The target is a putative divalent-cation tolerance protein from Dinoroseobacter, and the sequence shown may be one domain of it. The site spans helices, strands and the loops beside them, and mixes acidic side chains with aromatic rings and prolines. The binder is a 113-residue nanobody. All structures and binding effects here are model predictions, not experimental findings.

Target sequence: MTEALAPETPLHLSVTCPDVETAKLLGRRALSARLVACANVLPGVSSLYWWQGTLCEDAEVLLSFKTLERHRTALAALIAQGHPYELPAITWIPVAMSDDLVAWITAETEG

Starting design: DVQLQASGGGSVQAGGSLRLSCVASQNIAIIKSLGWYRQVPGSQRERVALILFDEITYAGSVEGRFTISRDNAKNSIYLQMNNLKPEDSAVYYCRAARFHNYWGQGTQVTVSS

Structure prediction before any mutation:
């Protein structure tokens, strides 16, 4: 059985975007909503994937956030709603962080 | 799968105008990100103009001179390029983002001084 994450659990949440402009727009929206403490935009991602039986290759941009589990559902919804893809690959993982970093993330996402 | 066919490139003197067209194989009304990009040999493809949902942005070098538009009834997007400069010479590509990026074949724009 998969254990539910405690609300204060630090997360990395990420999504691939079609371009830097989309990634930055979504990053700014998430920051303005106080759902994340920072957004990292990494261009130059080569994406290889199967789509409808075809092996595809595309240049994409990785957008990654630092946040807490209590914000995950709202963050994922905000990203999906503003993402131009019909099925954006939004994923998250729990991460260990220093106490000072968690405190910063908590403070930046309180309001 | 979105197929895009770009046209309207050509040669023009500095100060002139061109209008690029891009016809899509599918209904573009459901596509939330449409754009024009350009590339000179040896450089990376760069954004010229982007429609993302209801927002339009331009590269600083073309703002005020270029206008992107869409006509959903004709499944087309356009780039009106006014006051062209030699540095605008490039291959221009249209792009749609739906499940991933879909690129048109390029159309060459050449601006002579």
């Amino acid at each position: 059985m998969t254990e539910a994450l405690a609300p204060e659990t630090p997360l990395h949440l990420s999504v691939t975007c079609p371009d830097v402009e989309t990634a930055k727009l979504l990053g700014r929206r998430a920051l303005s909503a106080r759902l994340v403490a920072c957004a990292n935009v990494l261009p130059g991602v080569s994406s290889l994937y199967w789509w409808q039986g075809t092996l595809c290759e595309d240049a994409e941009v990785l957008l990654s956030f630092k946040t807490l589990e209590r914000h995950r559902t709202a963050l994922a919804a905000l990203i999906a709603q503003g993402h131009p893809y019909e099925l954006p690959a939004i994923t998250w993982i729990p991460v260990a962080m220093s106490d000072d970093l968690v405190a910063w993330i908590t403070a930046e996402t309180e309001g | 799968d979105v197929q895009l066919q770009a046209s309207g490139g050509g040669s023009v003197q500095a100060g002139g105008s061109l209008r690029l067209s891009c016809v899509a194989s599918q209904n573009i009304a459901i596509i939330k990100s449409l754009g024009w990009y350009r590339q000179v040999p040896g450089s990376q493809r760069e954004r010229v103009a982007l429609i993302l949902f209801d927002e339009i942005t331009y590269a600083g070098s073309v703002e005020g001179r270029f206008t992107i538009s869409r006509d959903n009834a004709k499944n087309s997007i356009y780039l009106q390029m006014n006051n062209l400069k030699p540095e605008d010479s490039a291959v221009y590509y249209c792009r749609a983002a739906r499940f991933h990026n879909y690129w048109g074949q390029g159309t060459q724009v050449t601006v002579s001084s």

Numbering runs sequentially along each chain and follows no antibody scheme. In the starting model, the binder's CDR3 reaches target loop residues P18, D19, Y85 and E86 and strand residues Y49, W51 and D58. CDR1 and CDR2 gather around target P84, with CDR2 extending to the helix that carries E21, T22 and L25. Binder framework residue R47 forms a salt bridge with E21. Each variant is made from the running best and compared with it, beginning with the starting design.

## Variant 1: S33V

S33V, assessed against the target, gives a large predicted loss in affinity. Binder S33, in CDR1, rests against target P84, and with valine there the model cannot place the binder with confidence. A nonpolar side chain might seem a good partner for proline, but valine is branched and bulkier than serine and lacks its hydroxyl. The space may be too tight, though there are no reliable new contacts to confirm this. S33 stays.

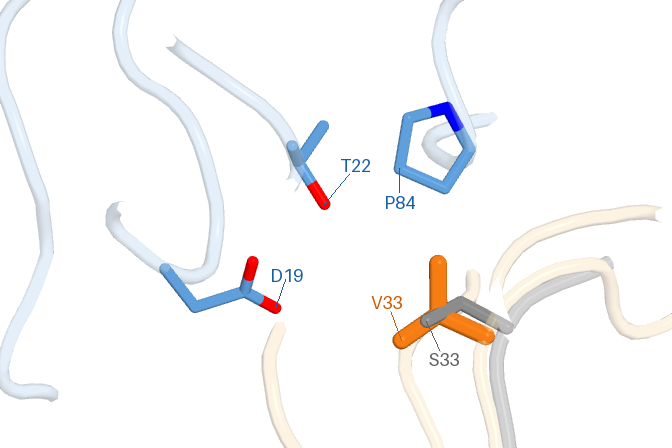
S33V near target D19, T22 and P84, with the old side chain in gray, the new one in orange and target residues in blue. Each close-up shows one of several predicted models, with close polar atoms joined by dashes; the text counts only contacts that most of the models share.

## Variant 2: K32G and N101Y

With K32G and N101Y, the binder is predicted to bind the target far more loosely. Binder K32, in CDR1, lies against target P84, while N101, in CDR3, touches P18 and D58 and hydrogen-bonds to D58 and the P18 backbone. The variant has no dependable docked arrangement. Glycine removes a side chain and makes CDR1 more flexible, and tyrosine puts a large ring in place of a compact amide. This pair cannot show which matters more, and neither is kept.

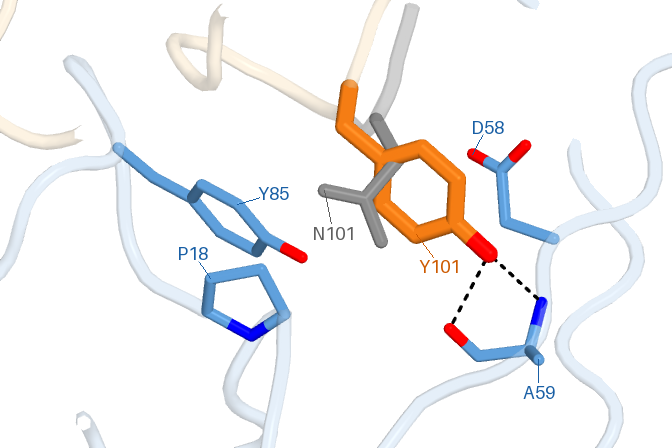
N101Y, shown with target P18, D58, A59 and Y85.

## Variant 3: R95N and N101D

Once R95N and N101D are made, the binder is expected to grip the target much more weakly than the running best does. Binder R95, at the start of CDR3, forms a salt bridge with target D19, and N101 hydrogen-bonds to D58. After the change, the binder's position is uncertain. One substitution removes a positive charge facing an aspartate, and the other adds a negative charge beside a second aspartate. Both plausibly clash with the acidic character of this patch, but their effects are not separated. The starting design remains the running best.

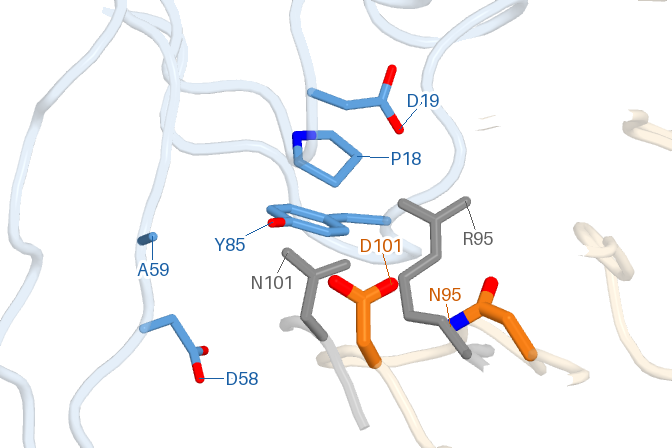
R95N and N101D, shown with target P18, D19, D58 and A59.

## Variant 4: F99W

For F99W, the predicted outcome is a gain of affinity. Binder F99, in CDR3, sits against target W51 and E86. Tryptophan keeps both contacts and also reaches L87. Its larger ring system appears to cover more of the nonpolar surface between the W51 strand and the L87 loop, which would account for the gain. F99W is carried forward into the running best.

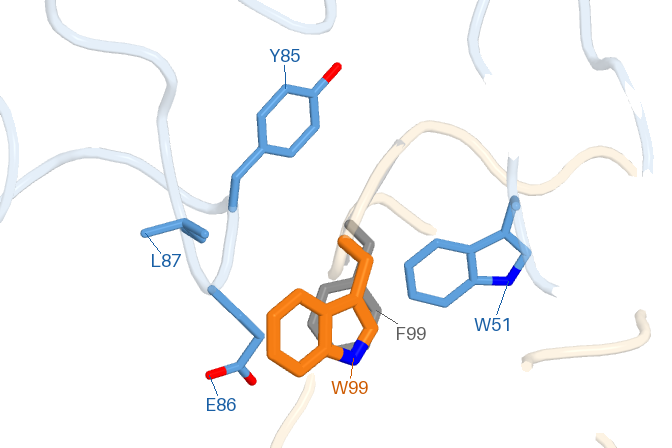
F99W, shown with target W51, Y85, E86 and L87.

## Variant 5: R98Q and N101G

In the R98Q and N101G mutant, computed target binding is diminished. Binder R98, in CDR3, lies along target E86, with a salt bridge and a hydrogen bond between their backbones. Glutamine keeps the packing and the backbone bond but loses the salt bridge.

Glycine at 101 only grazes target D58 and Y85, giving up the asparagine's hydrogen bonds to D58 and to the backbone of P18 and A59. Binder R95 also trades its D19 salt bridge for contact with P18 and a hydrogen bond to that residue's backbone. The thinner polar network around 101 is a plausible cause, but neither substitution is tested alone. Both are dropped.

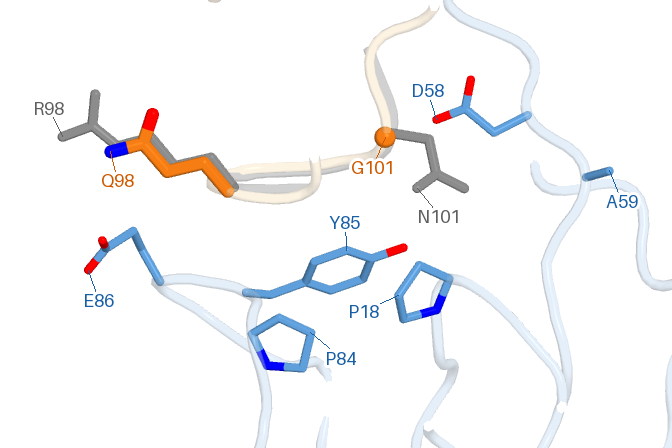
R98Q and N101G, shown with target P18, D58, A59 and E86.

## Variant 6: A97V and H100R

The predicted effect of A97V and H100R on binding is favorable. Both positions are in CDR3. Binder A97 touches target P18 and Y85, and valine adds P84, apparently filling more of the space among these rings. Arginine at 100 does what histidine did, hydrogen-bonding to target Y49 and lying against Y49 and W51, and it brings a positive charge to an acidic neighborhood. Binder N101 loses its packing against P18. The gain belongs to the pair, and both substitutions join F99W in the running best.

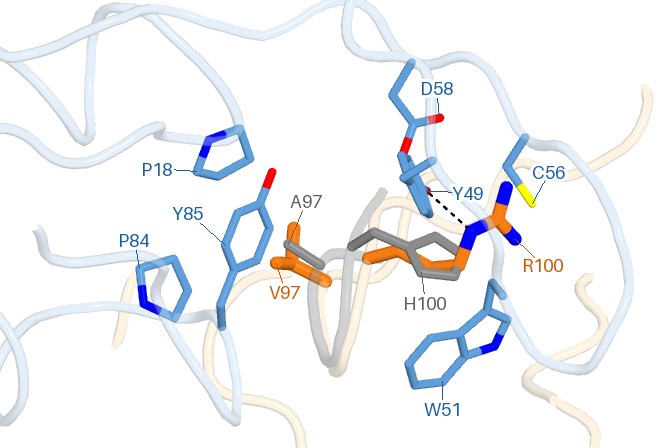
A97V and H100R, shown with target P18, Y49, W51, D58, P84 and Y85.

## Variant 7: V97H

Against the target, V97H shows a large computed loss in affinity. Binder V97 nestles among target P18, P84 and Y85, whereas the histidine variant yields no trustworthy model of the complex. Imidazole is both larger and more polar than the valine side chain. A space that accepts alanine and valine may simply have no room for a ring. V97 is retained.

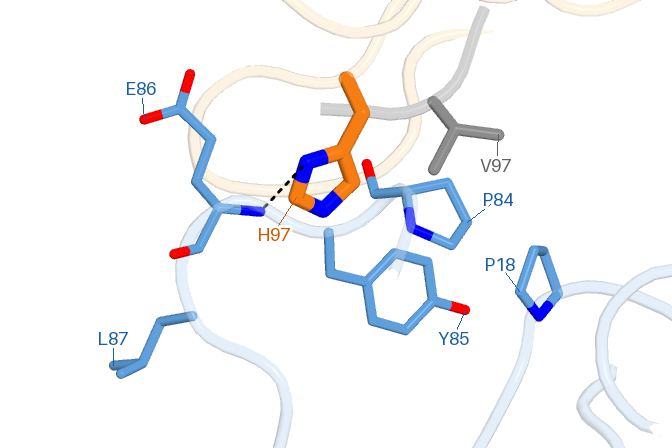
V97H, shown with target P18, P84, Y85 and E86.

## Variant 8: L52G

With L52G, the binder is predicted to bind much more loosely. Binder L52, in CDR2, bridges target helix residues T22 and L25 and loop residue P84. Glycine makes no lasting contact, and neighboring binder F53 loses its hold on target G82 and H83. Binder K32 gains hydrogen bonds to the backbone of Q81 and H83, but these evidently do not compensate. The leucine probably serves both as a hydrophobic anchor and as a support for the rest of CDR2, and it stays.

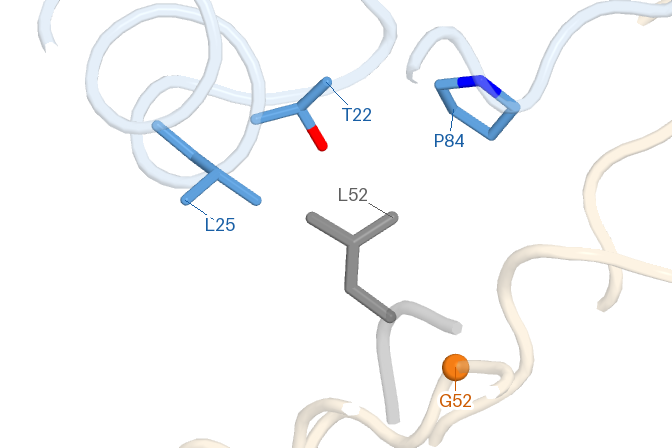
L52G, shown with target T22, L25 and P84.

## Variant 9: R100Y

Once R100Y is made, the binder is expected to hold the target more loosely than the running best does. Tyrosine still lies against target Y49 and W51, but it lacks the hydrogen bond to Y49 that both histidine and arginine make. It also removes a positive charge near target D58. Covering the aromatic pair therefore seems to be only part of this position's job. R100 stays.

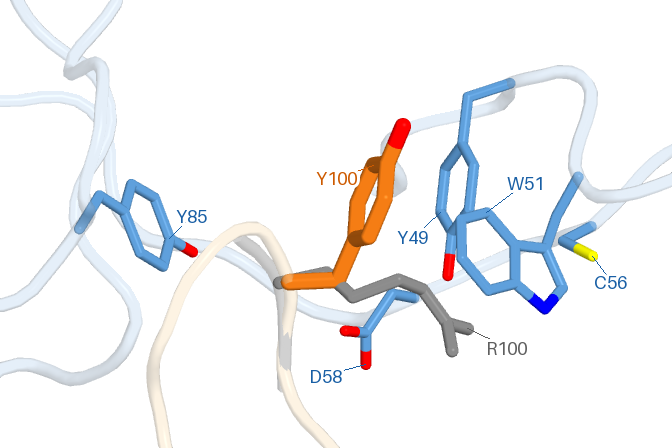
R100Y, shown with target Y49, W51, C56 and D58.

## Variant 10: Y102L

The predicted outcome for Y102L is a loss of affinity. Binder Y102, at the end of CDR3, only brushes target W51, and leucine has no persistent contact with the target. So small a change at the interface does not explain the result well. The tyrosine may help hold CDR3 in shape, but that is conjecture. The running best is unchanged.

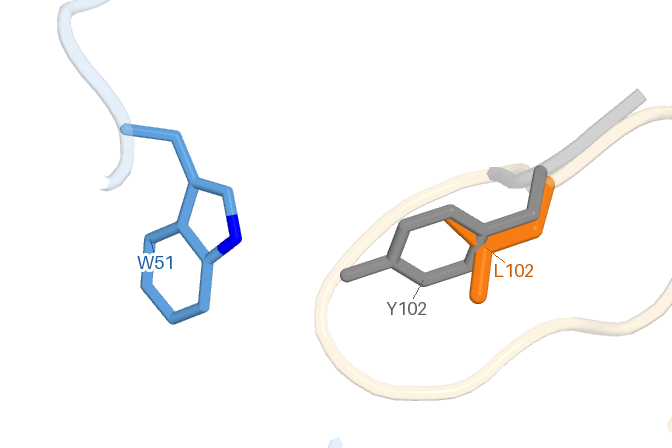
Y102L, shown with target W51.

## Variant 11: V97F and R98H

In the V97F and R98H mutant, modelled binding is greatly diminished. Binder V97 normally fits among target P18, P84 and Y85 while R98 pairs with E86, but here the model finds no convincing way to seat the binder. Phenylalanine is nonpolar yet much larger than valine, so the result agrees with the size limit suggested by V97H. Histidine at 98 is shorter than arginine and mostly uncharged, and it may contribute too. Neither substitution is kept.

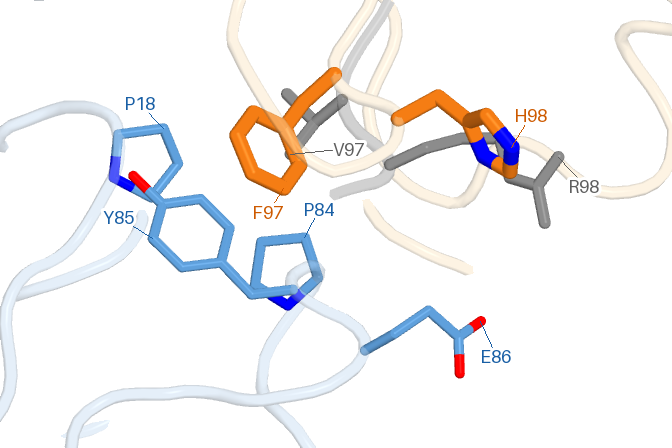
V97F and R98H, shown with target P18, P84, Y85 and E86.

## Variant 12: W99R

The computed effect of W99R on binding is unfavorable. Arginine still touches target W51 and E86 and adds a salt bridge to E86, but it loses the contact with L87. Together with F99W, this suggests that broad ring packing is worth more here than another charge pair, perhaps because binder R98 already pairs with E86. W99 stays.

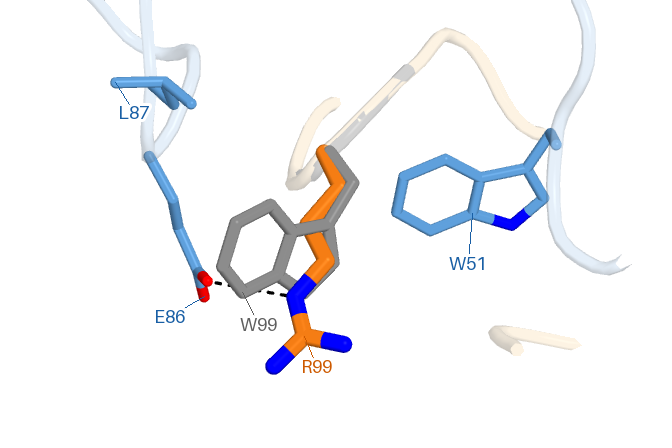
W99R, shown with target W51, E86 and L87.

## Variant 13: N101R

N101R, assessed against the target, gives essentially no change in predicted affinity. In the running best, binder N101 now simply rests against target D58. Arginine forms a salt bridge with D58, touches P18 and A59, and hydrogen-bonds to the backbone of both. Meanwhile, binder R100 loses its packing against Y49. That loss, or the cost of ordering a long charged side chain, may offset the new interactions. N101R is not adopted.

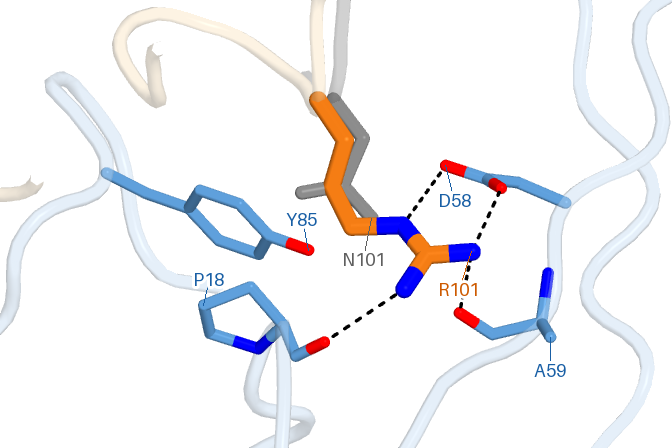
N101R, shown with target P18, D58, A59 and Y85.

## Variant 14: R98K

With R98K, the binder is predicted to bind about as well as the running best. Lysine keeps the packing against target E86 and the backbone-to-backbone hydrogen bond, but the salt bridge disappears. That bridge thus seems dispensable, at least while a long, positive side chain remains. This also cautions against blaming the loss in variant 5 on the missing E86 bridge alone. R98 is retained.

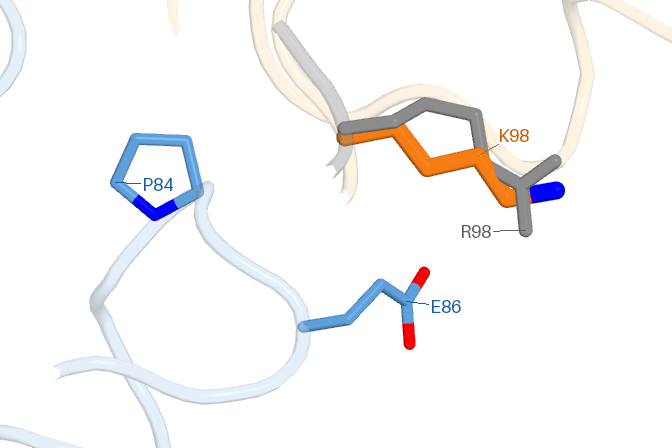
R98K, shown with target P84 and E86.

## Variant 15: F53W and N101Y

Once F53W and N101Y are made, the binder is expected to grip the target about as tightly as the running best does. Binder F53, in CDR2, covers target G82 and H83. Tryptophan shifts to Q81 and G82 and hydrogen-bonds to the G82 backbone, while binder L52 loses contact with P84. Tyrosine at 101 keeps the D58 contact, adds P18 and hydrogen-bonds to the A59 backbone.

Gains and losses may cancel, and neither substitution is carried forward. Tyrosine can evidently fit at 101, which casts suspicion on K32G in variant 2, although the surrounding CDR3 has changed since then.

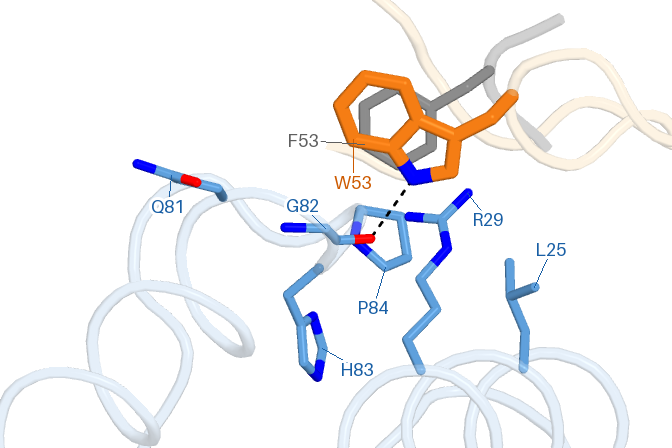
F53W, shown with target L25, Q81, G82, H83 and P84.

## Variant 16: N101Q

For N101Q, the predicted outcome is a gain of affinity. Glutamine is one methylene longer than asparagine. It keeps the contact with target D58, reaches P18 and hydrogen-bonds to the A59 backbone. Arginine and tyrosine make similar contacts in variants that bring no gain, so these contacts alone do not explain the result. A slim, neutral amide may make them with less disturbance to its neighbors. N101Q enters the running best.

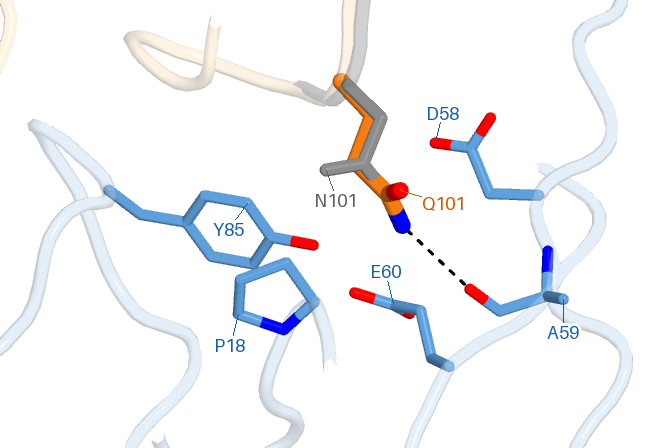
N101Q, shown with target P18, D58, A59 and E60.

## The final design

The best design overall carries A97V, F99W, H100R and N101Q, all in CDR3. It is predicted to bind far better than the starting design, and its interface is modelled with confidence.

Final design: DVQLQASGGGSVQAGGSLRLSCVASQNIAIIKSLGWYRQVPGSQRERVALILFDEITYAGSVEGRFTISRDNAKNSIYLQMNNLKPEDSAVYYCRAVRWRQYWGQGTQVTVSS

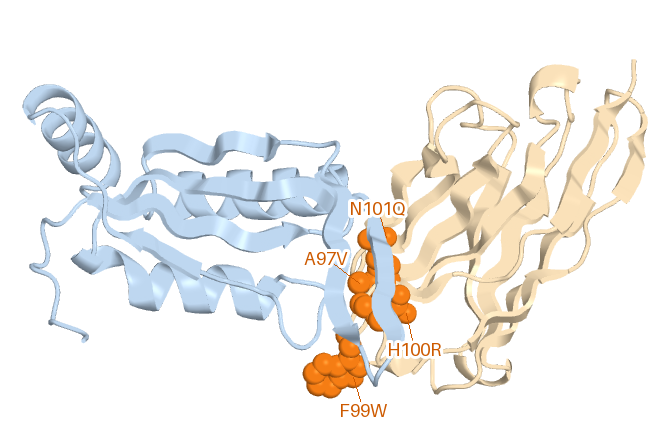
The whole final complex, with the target in pale blue, the binder in pale orange and the side chains that differ from the start as orange spheres.

## What the predictions favor

The predictions favor a CDR3 fitted closely to the target's rings. Binder position 97 suits a small nonpolar residue such as valine among target P18, P84 and Y85, and 99 suits tryptophan across W51, E86 and L87. Arginine at 100 hydrogen-bonds to Y49 and covers W51, and in the final model it also touches C56 and forms a salt bridge with D58. Glutamine at 101 reaches P18, D58 and the A59 backbone. Position 98 accepts arginine or lysine, both keeping the backbone bond to E86.

Outside CDR3, the models favor leucine at binder 52 against target T22, L25 and P84, and serine over valine at 33. Binder K32 on P84, F53 on G82 and H83, and the salt bridges from R47 to E21 and R95 to D19 all persist in the final design, although no variant isolates their value.

The predictions argue against rings at binder 97, glycine at 52, arginine at 99, tyrosine at 100 and leucine at 102. Glycine at 32, loss of the charge at 95, and glycine or aspartate at 101 also deserve caution, on the weaker evidence of paired substitutions. Although the site is acidic, the variants that add a salt bridge at 99 or 101 bring no predicted gain, so charge appears useful only where the packing is preserved.